Mutations in a nanobody designed against a Thiotrichaceae helix-turn-helix protein

The starting design was a nanobody that lay against a mostly helical face of a helix-turn-helix domain-containing protein from Thiotrichaceae. All structures and outcomes described here are computer predictions, not experimental measurements.

Target sequence: MKFAQPIPEEIRVTLQEMYMNHPTFRCRQRAQAILLSTRGFTLAELWSILDVRRDAISEWLDRWEHEGLLGLYDRPRSGCPRIYTEAEVALLKTLVDEEPRQIKTAQTKLADLTQKVASTSTLKRLLKKSSTTSGSGCVTH

Starting nanobody: QVQLVETGGGLVQPGGSLRLSCTASGFTSDYYGNTWYRQAPGKQRELVAVIIVEFGIINYTDSVRGRFTISRDNTKNMVYLQMNSLKPEDTAVYYCNVSGSNSWGQGTQVTVSS

Backbone model:
């Protein structure tokens, strides 16, 4: 049986906020899947209550295991304009690793440190090597 | 060992309401959540509703959303399923459970028939 590992309280609160308040339905759905999985809900139960394909839940658990919070966002579109240097991308990764609860916190800190503003979608793209899975822009949605 | 007793089932007309109750002894934590399942004749048991108070999660399958309400009384360790606007398709044996449990009670029969 595939389940999410137990998580620290700070991470749980961040996932709860994502589930409750994130503007993107899919991100809310993924956060809920992780939360329920930490409580022992099976893949079959998750796909049933969330009304998604079974391989989607398994993929979300894999992304969570390997990427943490960032694995729960939509993948960025390939070919988006580069806004940050390699050093600034490394800084972003450090900020997210230290405060994985919310990508918006990292967004604010990065903007303060670099004087550049990017959407959470752009930051998620920079943190992953994946291409866009469906159509999306490099701007806030 | 978790021991679950479901009550409140019965025969009801379409459009009617029933309130199911679940008494679960041996609960040790709200982290495992409380659930309702149902099994219609010839079908697999399916998850119907979930409540995990600590996470602020309440969710339902699409077929019952807006008609059923799951709730919990933490002081009594009771879980309820308020079923409104009942349809013949809701006819099933209803079970409550704790997520991750393979232990099932007898369930309570709900029959929606004119």
């Amino acid at each position: 049986m595939k389940f999410a590992q137990p998580i620290p309280e700070e991470i749980r609160v961040t996932l709860q906020e994502m589930y409750m308040n994130h503007p993107t339905f899919r991100c809310r759905q993924r956060a809920q899947a992780i939360l329920l999985s930490t409580r022992g809900f099976t893949l079959a139960e998750l796909w049933s209550i969330l009304d998604v394909r079974r391989d989607a839940i398994s993929e979300w658990l894999d992304r969570w295991e390997h990427e943490g919070l960032l694995g729960l966002y939509d993948r960025p579109r390939s070919g988006c304009p580069r806004i940050y240097t390699e050093a600034e991308v490394a800084l972003l990764k450090t900020l997210v690793d230290e405060e994985p609860r919310q990508i918006k916190t990292a967004q604010t800190k990065l903007a303060d440190l670099t004087q550049k503003v990017a959407s959470t979608s752009t930051l998620k793209r920079l943190l992953k090597k994946s291409s866009t899975t469906s159509g999306s822009g490099c701007v806030t949605h | 060992q978790v021991q679950l007793v479901e009550t409140g089932g019965g025969l009801v007309q379409p459009g009617g309401s029933l309130r199911l109750s679940c008494t679960a002894s041996g609960f040790t934590s709200d982290y495992y959540g409380n659930t309702w399942y149902r099994q219609a004749p010839g079908k697999q048991r399916e998850l119907v509703a979930v409540i995990i108070v600590e996470f602020g999660i309440i969710n339902y399958t699409d077929s019952v959303r807006g008609r059923f309400t799951i709730s919990r009384d933490n002081t009594k360790n009771m879980v309820y399923l308020q079923m409104n606007s009942l349809k013949p398709e809701d006819t099933a044996v209803y079970y409550c459970n704790v997520s991750g449990s393979n232990s099932w009670g007898q369930g309570t029969q709900v029959t929606v028939s004119s």

Numbering runs sequentially along each chain, without an antibody scheme, and all mutations were in the nanobody. Its CDR2 residues F55 and I57 covered a patch around target L35 and L36, while E54 formed a salt bridge with target R39. Nanobody T35, L47, V50 and I52 gathered around target F41, and framework Y37 hydrogen-bonded to target E45. Each mutant was built on and compared with the baseline, the best design up to that point.

The first mutant was F55W/S99K. F55 had packed against target R12, L35 and R39, while S99, in CDR3, had touched target F41 and hydrogen-bonded to the R39 backbone. The pair was predicted to strengthen binding greatly and became the baseline. W55 kept the same partners, and K99 lay against target G40 and F41 and formed a salt bridge with E45. The new charge pair and the larger ring may both have helped.

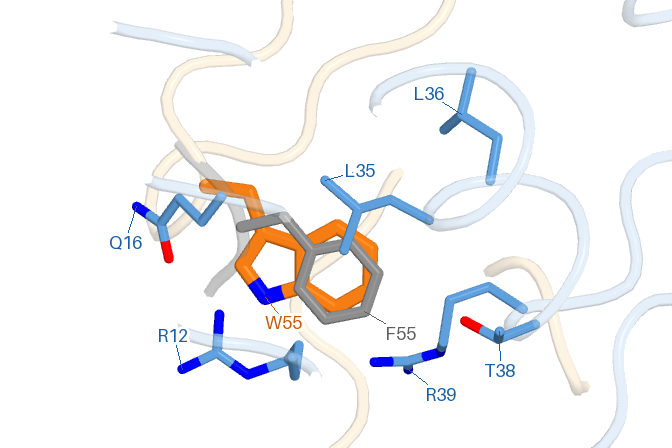
F55W beside target R12, L35 and R39, with the old side chain gray, the new one orange and target residues blue. Here and below, any dashes link polar atoms that lie close in one sampled model; a bond that most other predictions lack is treated as absent in the text.

W55F/K99E restored the smaller ring against target R12, L35 and R39 and reversed the charge that had paired with target E45. It ranked far lower, and no reliable binding arrangement emerged. This mutant differed from the starting design only at position 99, which pointed to repulsion between the new glutamate and target E45.

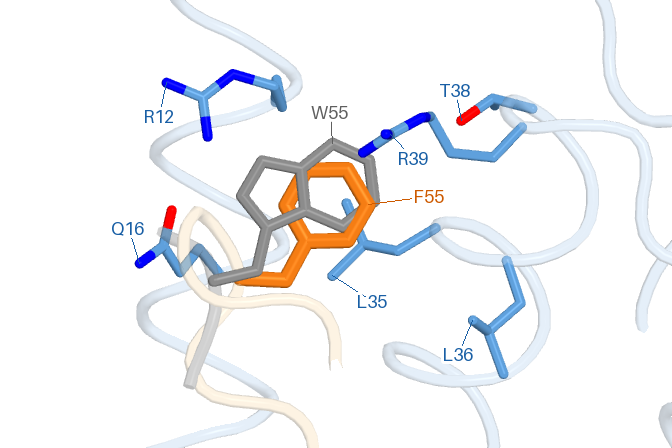
W55F with target R12, L35 and R39.

Y31R/G56V/I57D/G100N changed both the edge and the middle of the interface. Y31 had grazed target R39, the G56 backbone had bonded to Y19, I57 had rested on Y19, Q32 and L36, and G100 had no steady partner. The predicted effect was negative. D57 hydrogen-bonded to target Y19 and Q32 but gave up L36, V56 lost the backbone bond, and R31 came close to the like-charged target R12. These costs apparently outweighed new bonds from R31 and N100 to target R39.

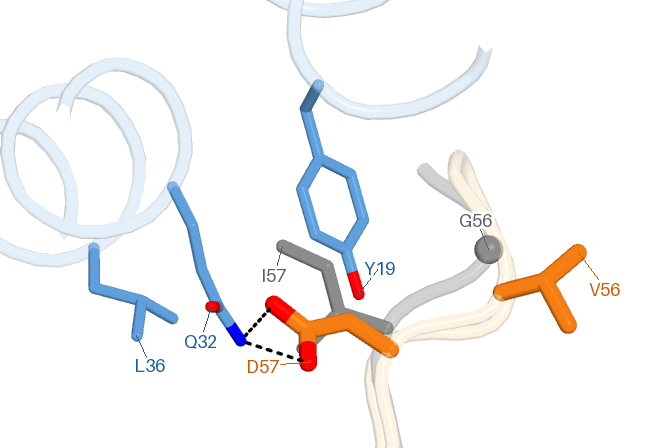
I57D and G56V near target Y19, Q32 and L36.

In E54H/I57M, the replaced glutamate had made a backbone hydrogen bond to target Q16, and the isoleucine had covered Y19, Q32 and L36. The mutant was predicted to bind worse. H54 kept the bond and M57 even reached target L35, so the contacts did not explain the result. Removing an acid near target R12 and R39 may have mattered.

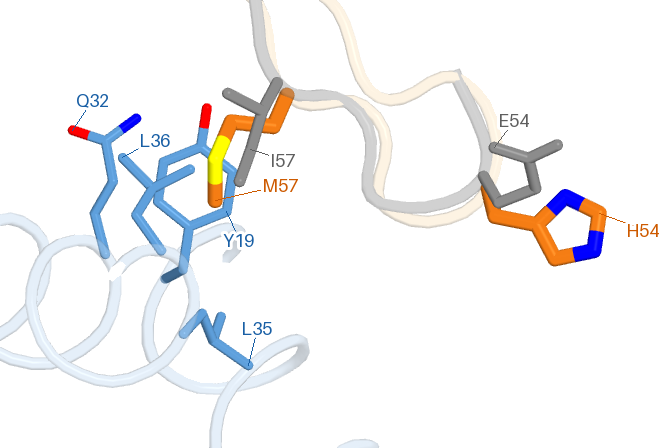
I57M and E54H with target Y19, Q32, L35 and L36.

G56E/N59F altered the glycine bonded to target Y19 and an asparagine that bonded to Q32 and touched I49. A large predicted loss followed. F59 packed on target S48 and I49 but could not bond to Q32, E56 found no stable partner, and nanobody I57 lost target Y19. The bulkier side chains may have displaced CDR2.

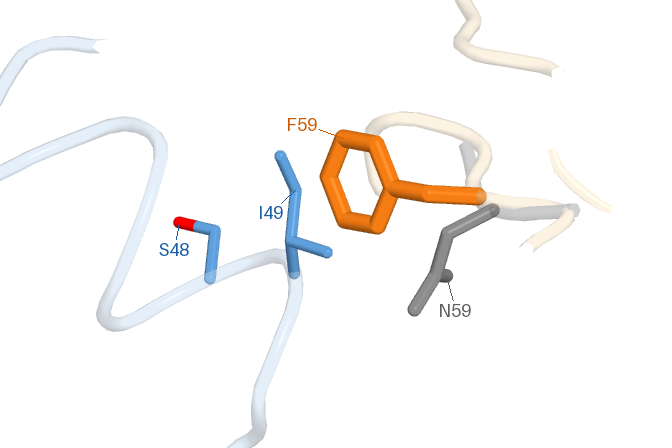
N59F beside target S48 and I49, with the old binder superimposed on the new pose.

I52L/E54N replaced an isoleucine that just brushed target L36 and the glutamate whose backbone bonded to Q16. It ranked lower. L52 made only glancing contact, N54 retained the backbone bond, and nanobody Y37 stopped packing on target E45. Losing the negative charge at position 54 was again a plausible cause.

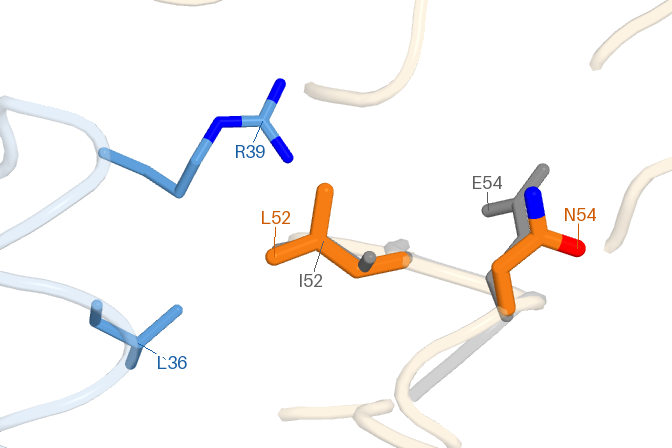
E54N and I52L near target L36 and R39.

V50F/W55N/I57M/K99D changed the residues facing target F41, L35, L36 and E45, respectively. It was predicted to weaken binding severely, and the complex could not be modelled with confidence. An acid facing target E45 and a small polar residue replacing the tryptophan were both likely liabilities.

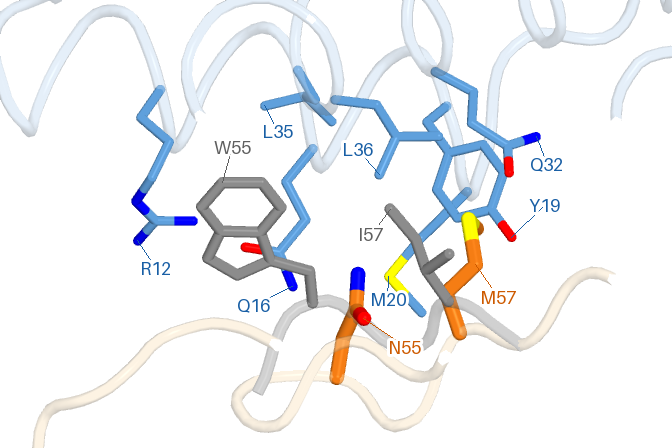
W55N and I57M, superimposed on the earlier design's pose, with target R12, Y19, L35 and L36.

V50L/W55M exchanged the valine on target F41 and the tryptophan on R12, L35 and R39 for other hydrophobic residues. Predicted binding was essentially unchanged, and the baseline was kept. L50 additionally reached target L36 and I49, while M55 preserved the tryptophan's partners, suggesting that a ring was not essential there.

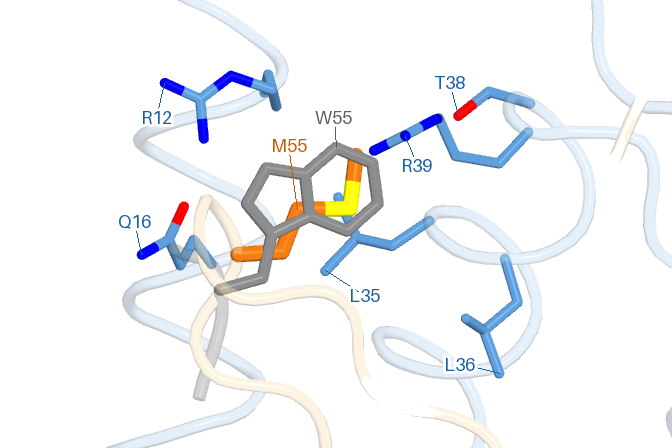
W55M against target R12, L35 and R39.

Y31S/V53S/W55Y/G56N affected the light touch of Y31 on target R39, the uninvolved V53, the W55 patch and the G56 bond to target Y19. It ranked about level and was not adopted. Y55 covered the same patch, N56 kept the bond and reached target M20, and neither serine engaged the target. The main contacts had survived, which probably explained the tie.

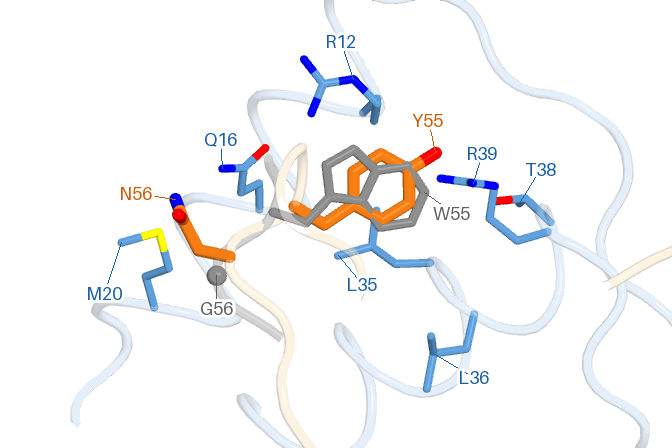
W55Y and G56N with target R12, M20, L35 and R39.

D30R/E54W/N59D/G100D combined two positions lacking steady contacts, 30 and 100, with E54 and N59, which bonded to target Q16 and Q32. The predicted effect was strongly negative, leaving no trustworthy pose to inspect. Possible causes included losing the acid at 54 and placing one at 59, beside the hydrophobic target I49.

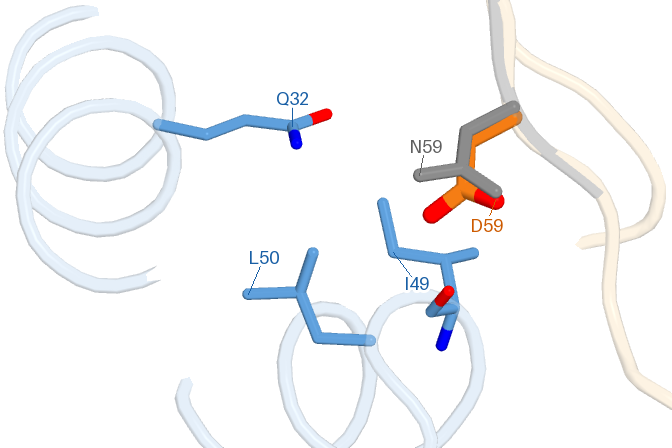
N59D, superimposed on the earlier design's pose, near target Q32, I49 and L50.

W55F/K99H again shrank the ring on target R12, L35 and R39, and replaced the lysine paired with E45. It was predicted to bind much worse. F55 kept the same partners, and H99 hydrogen-bonded to target E45 and the R39 backbone, but the salt bridge was gone. A mostly neutral histidine seemed a poor substitute for lysine, although phenylalanine may have shared the blame.

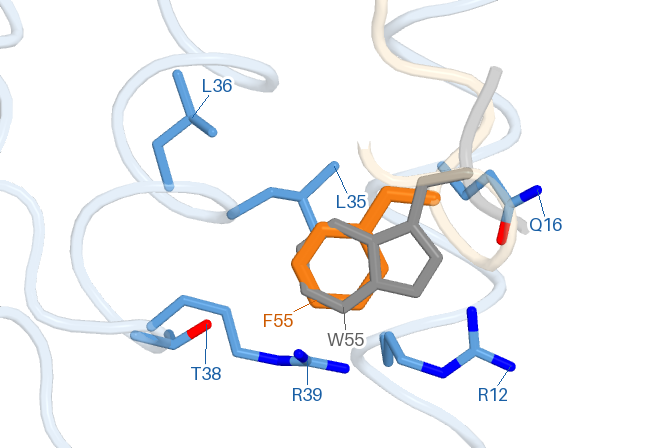
W55F next to target R12, L35 and R39.

In Y32P/G33S/V50M/S101Y, only V50 had held a steady contact, with target F41. The outcome was a predicted gain, and all four mutations were carried forward. S33, in CDR1, hydrogen-bonded to target R39 and packed on F41, while M50 stayed on F41. P32 only skimmed the target and Y101 made no steady contact. The serine offered the clearest explanation, but was never tested alone.

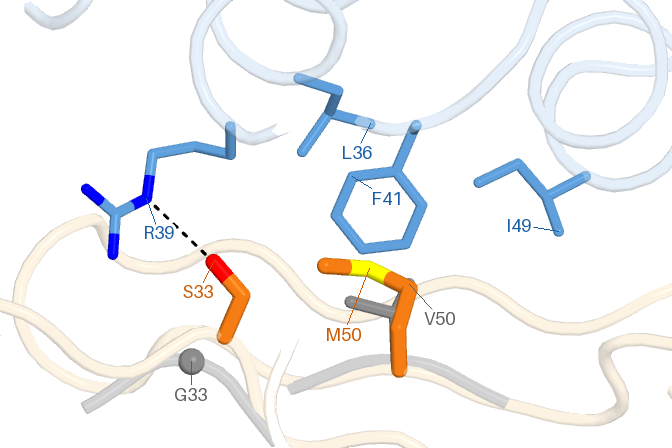
V50M and G33S with target L36, R39, F41 and I49.

N59D/K99E put acids in place of the asparagine bonded to target Q32 and the lysine paired with E45. It ranked far below the new baseline, with no dependable pose. As with the earlier acids at position 99, repulsion from target E45 was the likely problem, though D59 could have contributed.

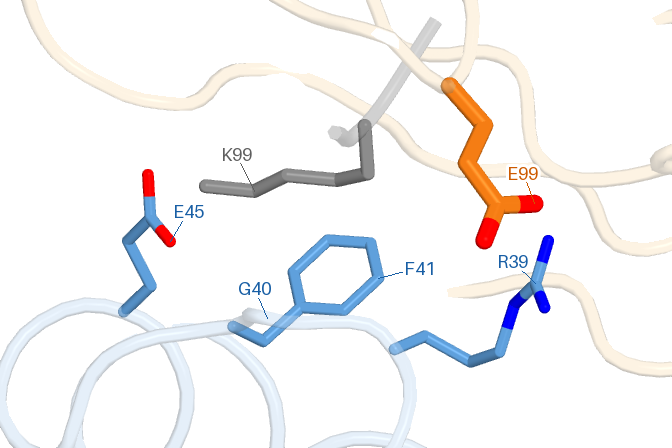
K99E, superimposed on the earlier design's pose, with target R39, G40, F41 and E45.

S29N/I52T/I57N/G100K changed a serine now bonded to target R39, an isoleucine brushing L36 and R39, the isoleucine covering Y19, Q32 and L36, and a glycine without steady contacts. Predicted binding weakened sharply, and the nanobody could not be placed reliably. Making both isoleucines polar probably left target L36 without a suitable partner.

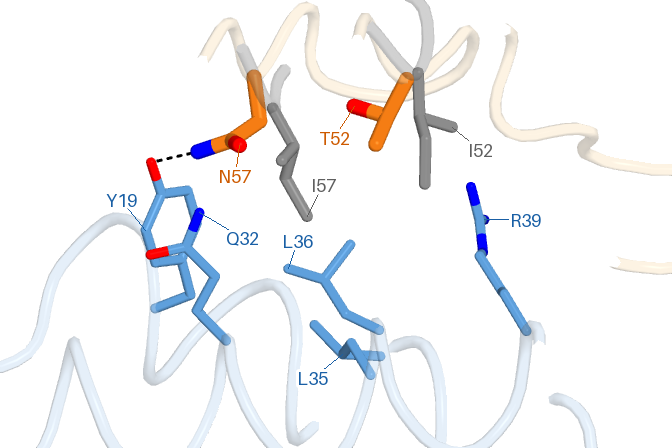
I57N and I52T near target Y19, Q32, L36 and R39.

Y31K/G56N replaced a tyrosine that by then bonded to target E9 and, through its backbone, R39, along with the glycine bonded to Y19. The mutant was predicted to bind better and became the baseline. K31 kept only the backbone bond and N56 merely grazed target Y19, but nanobody I52 now packed on target R39 and E54 formed a salt bridge with it. The benefit may therefore have been indirect, especially as G56N had appeared earlier in a mutant that tied.

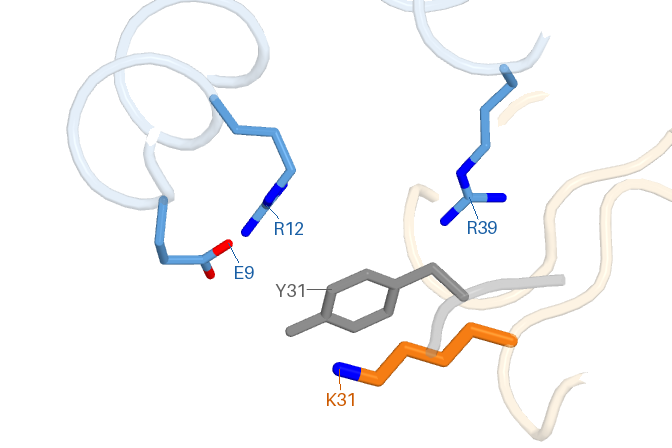
Y31K with target E9, R12 and R39.

This mutant was the best design overall, carrying Y31K/Y32P/G33S/V50M/F55W/G56N/S99K/S101Y. It had a confidently modelled interface and was predicted to bind far better than the starting design.

Final nanobody: QVQLVETGGGLVQPGGSLRLSCTASGFTSDKPSNTWYRQAPGKQRELVAMIIVEWNIINYTDSVRGRFTISRDNTKNMVYLQMNSLKPEDTAVYYCNVKGYNSWGQGTQVTVSS

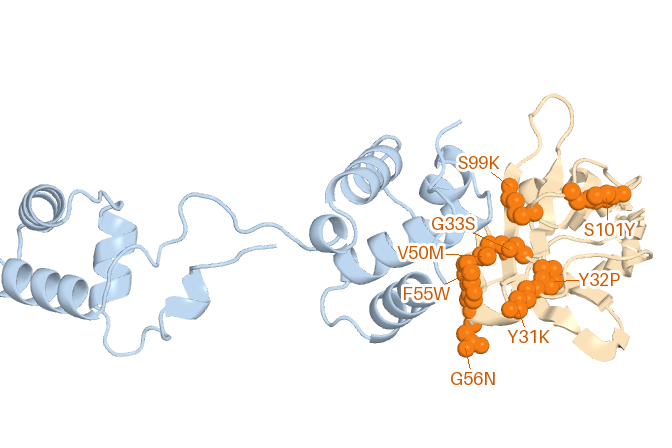
The final complex, with the target pale blue, the nanobody pale orange and side chains that differ from the start as orange spheres.

Overall, the predictions favored lysine at nanobody position 99, joining Y37 in engaging target E45, and hydrophobic residues at 47 and 50 around target F41 and I49. Position 55 suited a large side chain over target L35 and R39, with methionine and tyrosine tolerated in place of tryptophan. Isoleucine at 57 covered target Y19 and L36, asparagine at 59 bonded to Q32, and S33 and E54 supplied polar partners for R39. The changes to avoid were acids or histidine at 99, polar residues at 57, and replacement of E54 or N59, although each was tested only alongside other mutations.